A glutamate on a strand flanked by helices lay at the centre of the site studied on a putative glycosyltransferase from Streptococcus. The starting nanobody met both its side chain and its backbone. All structures and binding outcomes described here came from computational prediction, and none was measured.

Target sequence: MENELISIIVPIYNVENYLRQCLDSILNQTYQNFECLLINDGSPDNSADICREYVEKDSRFKYFEKENGGVSSARNLGIERSGGGRTLRLLTQMIG

Starting nanobody: QVQLQESGGGLVQAGGSLRLSCAASGRTSSLRAMGWFRKAPGKEREFVAAIRKKGGTTYYADSVKGRFAFSRDNAKNTVYLQMNSLKPEDTAVYYCVASSIFYYGYGDEEYYKYWGQGTQVTVSS

Co-folded model of the target and the binder:
């Protein structure tokens, strides 16, 4: 059983139709010691409400929202706010 | 950057009311949260209230719930803290705070980048 924290950074912009599928796959993964940073990059859709659902159901999900600045700015915020995880994952291909 | 200016502090008798104002200027479109902290003599700074830009949801410290109401002007230049049923324990310097990021750790003072100068509220018995 690994004890290393994995920080998963999920940049979010205009992806409400795909977001639940992405977050469900993260929630159901077999590795348990993770944090998932949901970075809402000023998304104009209902992504914020979807994120709130996951944050409320599981404390490993953490939500941040900022003014739109592009995927690199969202990734940088996620890195800045990570809990010191040694492994970072960016899920841009699953979002938009 | 963002500048915050508090006003509306003063001396009031216990049971009374005050309305604090915080005017924001500068790059205010980037803000995602605003709030209030307070510093009483001999105590550490403590969270009072926060408001999320998206949806306008308000959050309160347990010690002020039901007595304080946080609101914002529809023009979004100014936020207000209506303080009712004031007690001597509410005596403090009140600081307006703001962040370009909203997250559910709104009670953590280190996450607010912008701080006003503070306004004194004194509640006499």
């Amino acid at each position: 059983m690994e004890n290393e924290l994995i920080s998963i950074i999920v940049p979010i912009y205009n992806v409400e139709n795909y977001l639940r599928q992405c977050l469900d796959s993260i929630l159901n993964q077999t590795y348990q010691n993770f944090e998932c940073l949901l970075i809402n990059d000023g998304s104009p859709d209902n992504s914020a409400d979807i994120c709130r659902e996951y944050v409320e159901k599981d404390s490993r999900f953490k939500y941040f929202e900022k003014e739109n600045g592009g995927v690199s700015s969202a990734r940088n915020l996620g890195i800045e706010r990570s809990g010191g995880g040694r492994t970072l994952r960016l899920l841009t291909q699953m979002i938009g | 950057q963002v500048q915050l200016q508090e006003s509306g502090g003063g001396l009031v008798q216990a049971g009374g009311s005050l309305r604090l104002s915080c005017a924001a200027s500068g790059r205010t479109s980037s803000l995602r949260a605003m709030g209030w902290f307070r510093k009483a003599p001999g105590k550490e700074r403590e969270f009072v209230a926060a408001i999320r830009k998206k949806g306008g949801t308000t959050y309160y410290a347990d010690s002020v719930k039901g007595r304080f109401a946080f609101s914002r002007d529809n023009a979004k230049n100014t936020v207000y803290l209506q303080m009712n049923s004031l007690k001597p324990e509410d005596t403090a310097v009140y600081y307006c705070v703001a962040s370009s990021i909203f997250y559910y750790g709104y009670g953590d003072e280190e996450y607010y980048k912008y701080w006003g100068q503070g306004t004194q509220v004194t509640v006499s018995s």

Residues were numbered sequentially along each chain, not by an antibody scheme. The central glutamate, target Glu65, formed a salt bridge with binder Arg52 in CDR2 and a backbone-to-backbone hydrogen bond with binder Phe102 in CDR3. Other CDR3 residues covered target Tyr63, Phe64, Leu77 and Arg81, while CDR1 lay against the target loop bearing Lys66 and Glu67. Each candidate was made from, and compared with, the best design so far, called the parent.

The first candidate combined two CDR3 mutations, isoleucine 101 to alanine and tyrosine 111 to arginine. Ile101 had rested against target Phe64 and Leu77, and Tyr111 against target Arg81. In the prediction, the pair seemed to hurt binding severely, and no reliable complex emerged. Alanine probably left a hydrophobic patch uncovered, and arginine may have repelled Arg81, but the two effects could not be separated.

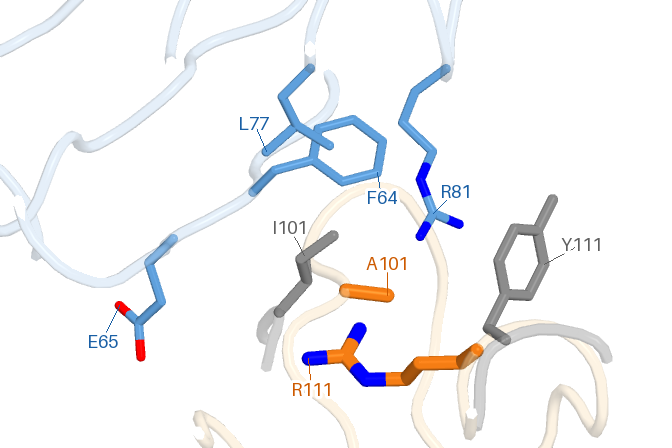
Isoleucine 101 to alanine and tyrosine 111 to arginine are overlaid on the parent's pose, with old side chains gray, new ones orange, and target Phe64, Glu65, Leu77 and Arg81 blue. The close-ups each come from a single predicted structure, whose polar contacts are dashed; the text counts only contacts that most of the models share.

In CDR2, arginine 52 to serine replaced the salt-bridge partner of target Glu65. The model expected binding to fall sharply. It could not place the nanobody with confidence, plausibly because a short, neutral serine could neither reach the carboxylate nor balance its charge.

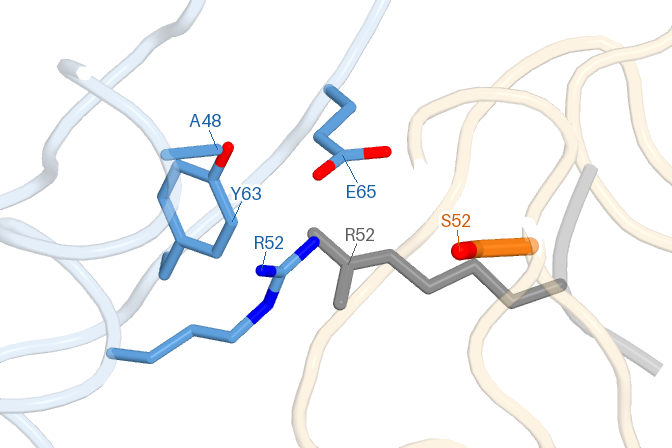
Binder arginine 52 to serine is shown with target Ala48, Arg52, Tyr63 and Glu65.

Serine 30 to tyrosine in CDR1 was paired with serine 100 to tyrosine in CDR3. Ser30 had grazed target Glu67, and Ser100 had lightly brushed target Glu65, Lys66 and Glu67. Predicted engagement of the target waned greatly, leaving no dependable binding geometry. One or both rings may have been too bulky for the space that a serine had occupied.

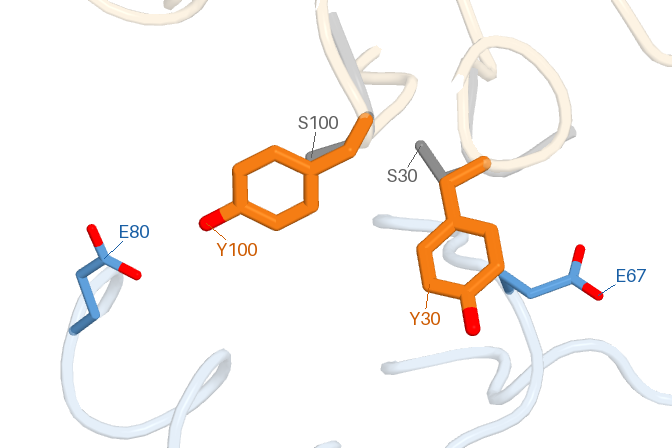
Serine 30 to tyrosine and serine 100 to tyrosine are shown with target Glu67 and Glu80.

Serine 30 to arginine changed only the CDR1 residue at the fringe of target Glu67. According to the prediction, this candidate bound far worse than the parent, and its position on the target was uncertain. An arginine near a glutamate might have looked attractive, and the parent's contacts did not explain the loss. A need for a small residue here would fit both this result and the preceding one.

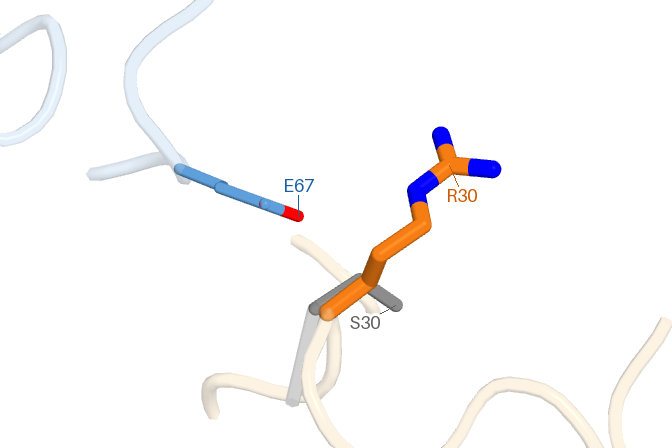
Serine 30 to arginine is shown beside target Glu67.

The next candidate carried arginine 32 to leucine in CDR1 and tyrosine 103 to tryptophan in CDR3. Arg32 had lain along target Lys66 and Glu67, and Tyr103 against target Phe64. Together the mutations appeared to damage modelled binding badly, and no trustworthy interface remained. Leucine may have suited the charged loop poorly, although the larger ring at position 103 could also have contributed.

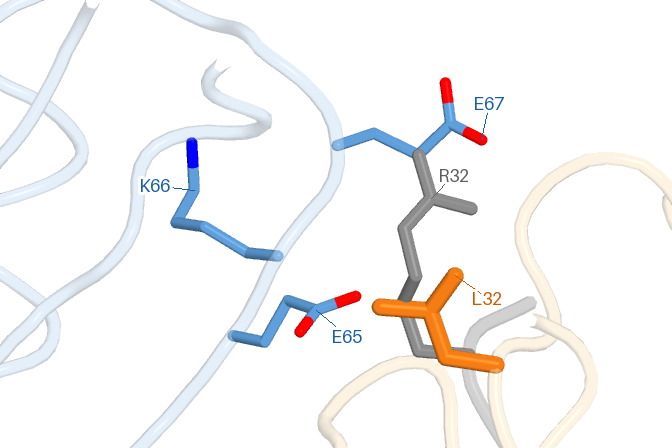
Arginine 32 to leucine is shown with target Glu65, Lys66 and Glu67.

Isoleucine 101 to asparagine altered the CDR3 contact with target Phe64 and Leu77 by itself. Binding was expected to drop steeply, and the model found no convincing placement. Asparagine is close to isoleucine in size but polar, so the likely cost was burying an amide against side chains that offered it no hydrogen bonds.

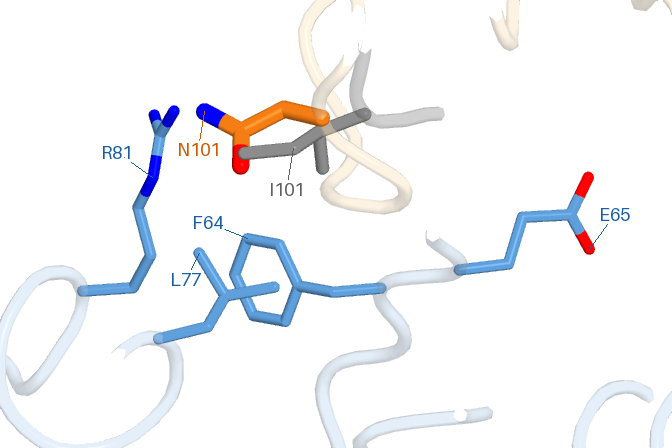
Isoleucine 101 to asparagine is overlaid on the parent's pose, with target Phe64, Glu65, Leu77 and Arg81.

Phenylalanine 102 to glycine and tyrosine 104 to asparagine were made together in CDR3. Phe102 had leaned on target Glu65 while bonding to its backbone, and Tyr104 had contacted target Tyr63. Computed engagement weakened greatly, with no well-defined complex. The loss of aromatic surface along the target strand was a plausible cause, as was the flexibility that glycine adds to a loop, but neither mutation could be singled out.

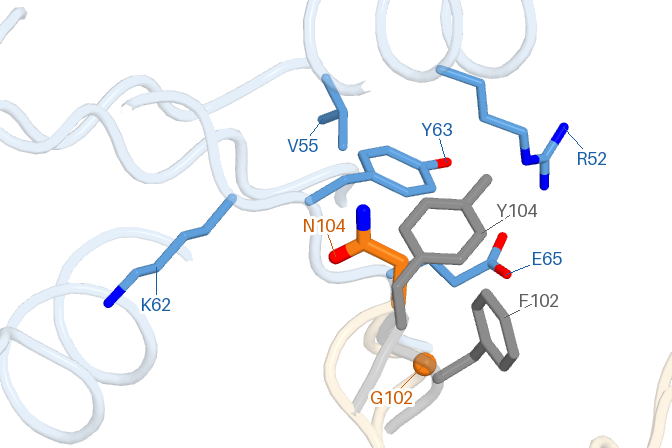
Phenylalanine 102 to glycine and tyrosine 104 to asparagine are shown with target Arg52, Val55, Lys62, Tyr63 and Glu65.

Phenylalanine 102 to leucine exchanged the ring lying on target Glu65 for a branched aliphatic group. This candidate was predicted to bind much less well than the parent and could not be positioned reliably. Hydrophobicity alone was apparently insufficient, and the flat ring may have helped seat the loop against the strand.

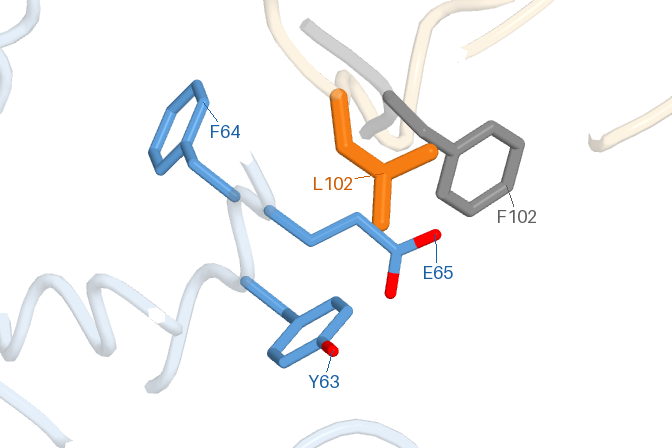
Phenylalanine 102 to leucine is overlaid on the parent's pose, with target Tyr63, Phe64 and Glu65.

Phenylalanine 102 to tryptophan put a larger ring at the same contact with target Glu65. The mutation seemed to hurt predicted binding, though less than leucine had. Trp102 kept the backbone hydrogen bond and the packing against Glu65, and it also reached target Tyr63. This suggested that an aromatic ring preserved the binding mode, with phenylalanine the better fit. The starting design remained the parent.

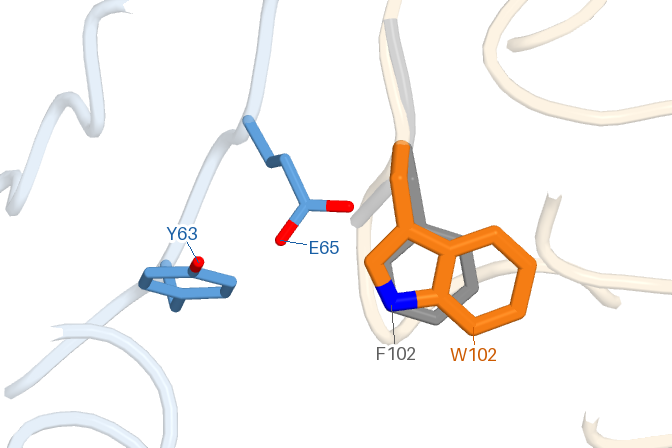
Phenylalanine 102 to tryptophan is shown with target Tyr63 and Glu65.

Serine 100 to aspartate placed a charge on the CDR3 residue that had skimmed target Glu65, Lys66 and Glu67. The model expected binding to rise, and this candidate became the parent. Asp100 itself made only glancing contact with Glu65 and Lys66, but the interface shifted around it. Binder Ser29 gained a hydrogen bond to target Glu67, binder Arg32 settled against Glu65, and binder Tyr103 formed a hydrogen bond to target Arg81, which lost its contact with binder Tyr111. The benefit was therefore probably indirect, perhaps arising from a small acidic side chain organizing the neighbouring loops.

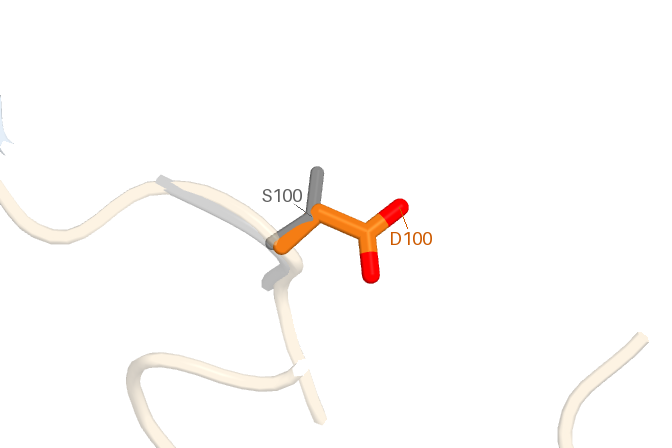
Serine 100 to aspartate is shown, with no target residue near enough to be drawn.

On the Asp100 parent, lysine 53 to methionine in CDR2 was combined with glutamate 110 to lysine in CDR3. Neither original residue had touched the target consistently. Predicted engagement waned. The new side chains also made no steady contact, and although binder Tyr111 returned to target Arg81, binder Ser29, Arg32 and Lys54 lost their respective contacts with target Glu67, Glu65 and Ala48. The charge reversal at position 110 may have disturbed the loops, but it was not tested alone.

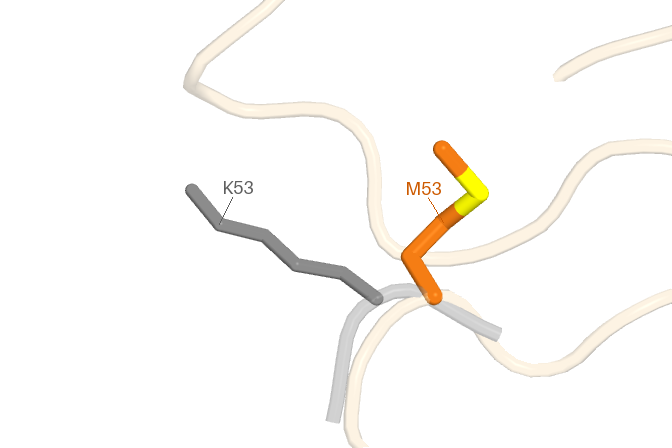
Lysine 53 to methionine is shown, with no target residue close enough to appear.

Glutamate 109 to serine changed another CDR3 residue that lacked a stable target contact. According to the prediction, the candidate bound about as well as the parent, and the mutation was not retained. Ser109 likewise stayed off the target. Binder Tyr104 picked up target Val55 while binder Ser29 lost its hydrogen bond to target Glu67, changes that were apparently minor or offsetting.

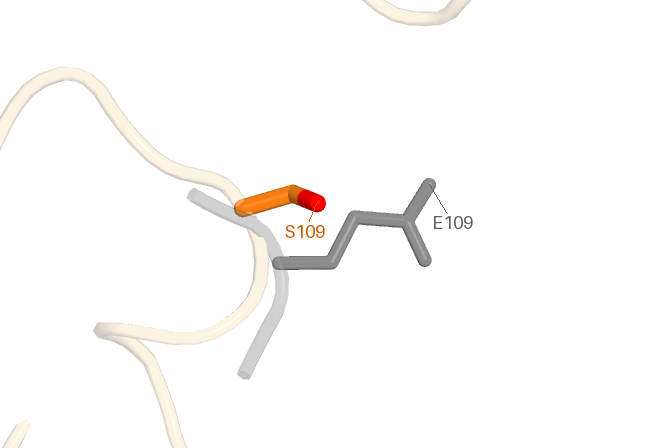
Glutamate 109 to serine is shown, with no target residue within drawing range.

Lysine 53 to methionine was then paired with tyrosine 111 to glutamate in CDR3. In the Asp100 parent, neither Lys53 nor Tyr111 held a steady contact with the target. The pair seemed to help predicted binding, and both mutations were carried forward with Asp100 as the new parent. Glu111 formed a salt bridge with target Arg81, whereas Met53 remained out of contact. Binder Tyr104 gained packing against target Arg52, while binder Ser29, Lys54 and Tyr103 gave up their respective interactions with target Glu67, Ala48 and Arg81. The new charge pair was the most direct explanation, although a contribution from Met53 could not be excluded.

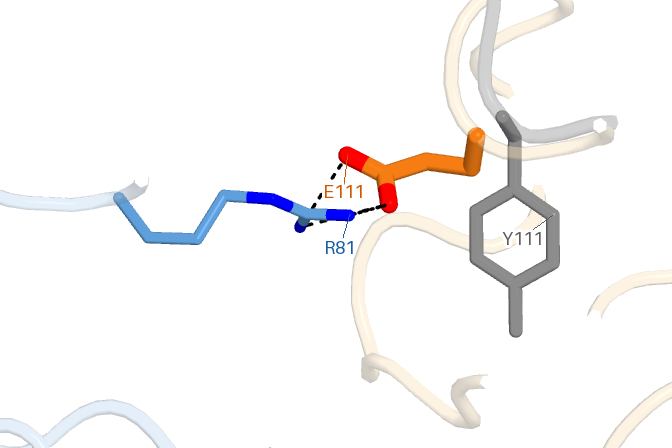
Tyrosine 111 to glutamate is shown with target Arg81.

Tyrosine 103 to tryptophan, now made alone, enlarged the CDR3 ring that rested on target Phe64. The model expected binding to fall. Trp103 still lay against Phe64 and found no new partner, so the contacts did not account for the decline. The bulkier ring may simply have fitted less comfortably.

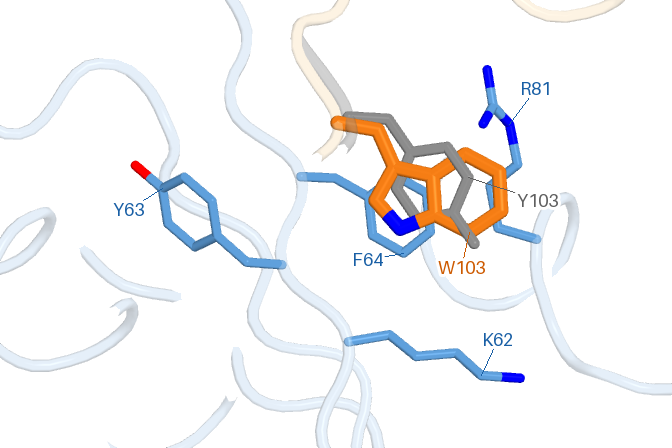
Tyrosine 103 to tryptophan is shown with target Lys62, Tyr63, Phe64 and Arg81.

Tyrosine 104 to tryptophan made the same exchange at the adjacent position, where the tyrosine had contacted target Arg52 and Tyr63. Modelled engagement of the target diminished. Trp104 kept both partners and added target Val55, so broader contact did not mean a better design. As at positions 102 and 103, accommodating the indole may have strained the loop.

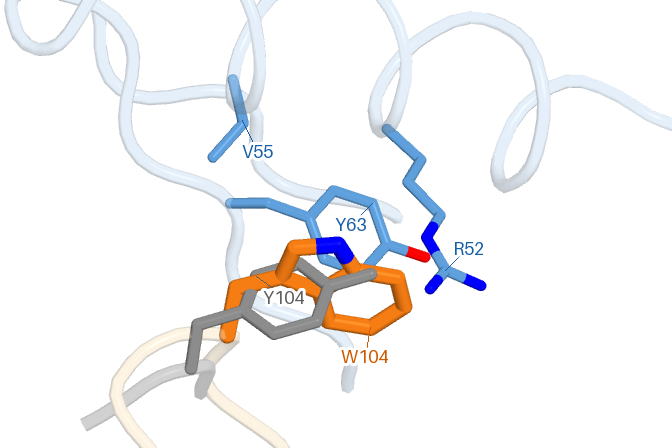
Tyrosine 104 to tryptophan is shown with target Arg52, Val55 and Tyr63.

Arginine 52 to leucine put a hydrophobic side chain at the binder's CDR2 position that had paired with target Glu65. The candidate was predicted to bind far worse than the parent, and no credible bound arrangement was found. Since neither serine nor leucine could stand in for arginine, its positive charge and reach were probably what mattered.

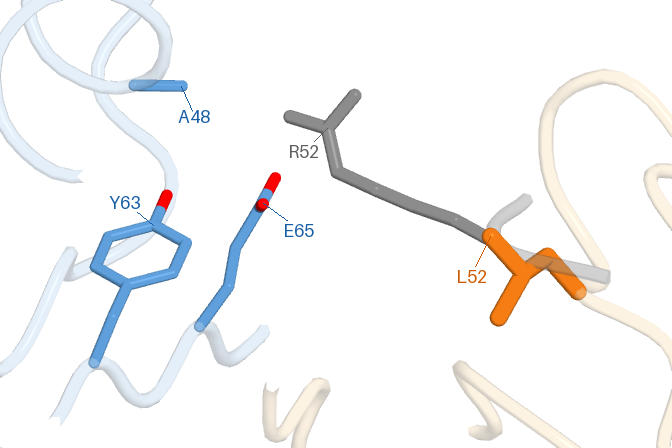
Binder arginine 52 to leucine is shown with target Ala48, Tyr63 and Glu65.

Arginine 52 to glycine and phenylalanine 102 to leucine together changed the binder residues that held the side chain and the backbone of target Glu65. In the model, the pair seemed to hurt binding greatly. Gly52 made no lasting contact, while Leu102 kept the backbone hydrogen bond and lay against Glu65. Binder Tyr104 gained a hydrogen bond to target Glu56 and a backbone pairing with target Tyr63. These additions apparently could not make up for the missing salt bridge, the missing ring, or both.

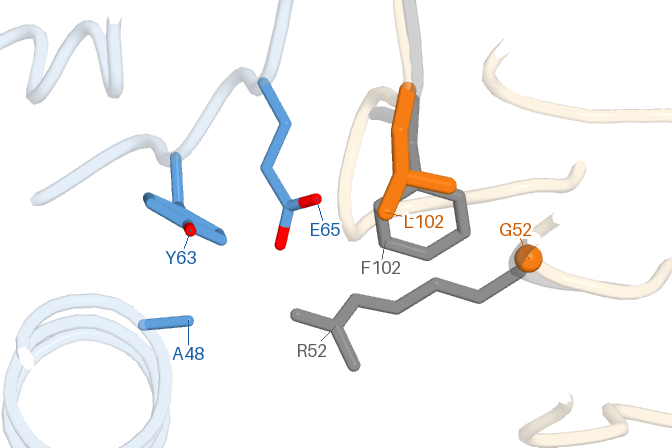
Binder arginine 52 to glycine and phenylalanine 102 to leucine are shown with target Ala48, Tyr63 and Glu65.

The best design overall carried lysine 53 to methionine, serine 100 to aspartate and tyrosine 111 to glutamate. It was predicted to bind far better than the starting nanobody, and its interface was modelled with confidence. Alongside the central contacts, binder Arg27 formed a salt bridge with target Glu67, and binder Lys54 donated a hydrogen bond to the backbone of target Ser43.

Final nanobody: QVQLQESGGGLVQAGGSLRLSCAASGRTSSLRAMGWFRKAPGKEREFVAAIRMKGGTTYYADSVKGRFAFSRDNAKNTVYLQMNSLKPEDTAVYYCVASDIFYYGYGDEEEYKYWGQGTQVTVSS

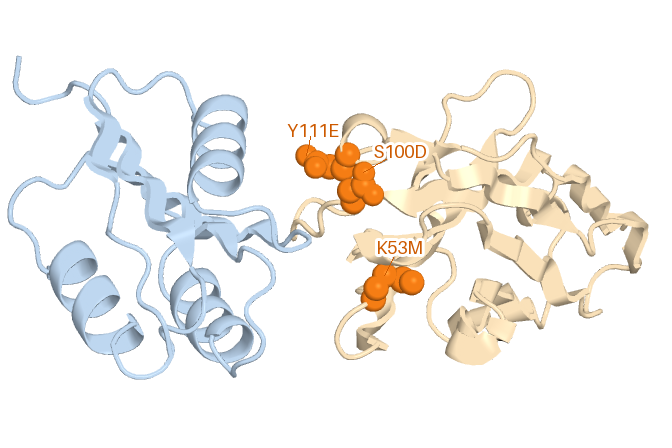
The whole final complex is shown with the target pale blue, the binder pale orange, and the side chains that differ from the start as orange spheres.

Taken together, the predictions favored a binder that held target Glu65 by both side chain and backbone, using arginine at binder position 52 and phenylalanine at 102. Around that centre they favored hydrophobic isoleucine at 101 against target Phe64 and Leu77, tyrosine at 103 against Phe64, and tyrosine at 104 against target Tyr63 and Arg52. At the edges, the preferred design had a small serine at 30, aspartate at 100, arginines at 27 and 32 beside target Glu67, and glutamate at 111 facing target Arg81. Of these, position 27 was never varied, and positions 32 and 111 were changed only alongside other mutations.

The predictions disfavored neutral replacements for binder Arg52, a polar residue at 101, loss of the ring at 102, a large side chain at 30, and tryptophan anywhere from 102 to 104. The computed gains came from candidates that left the central contact residues intact and introduced acidic side chains around them.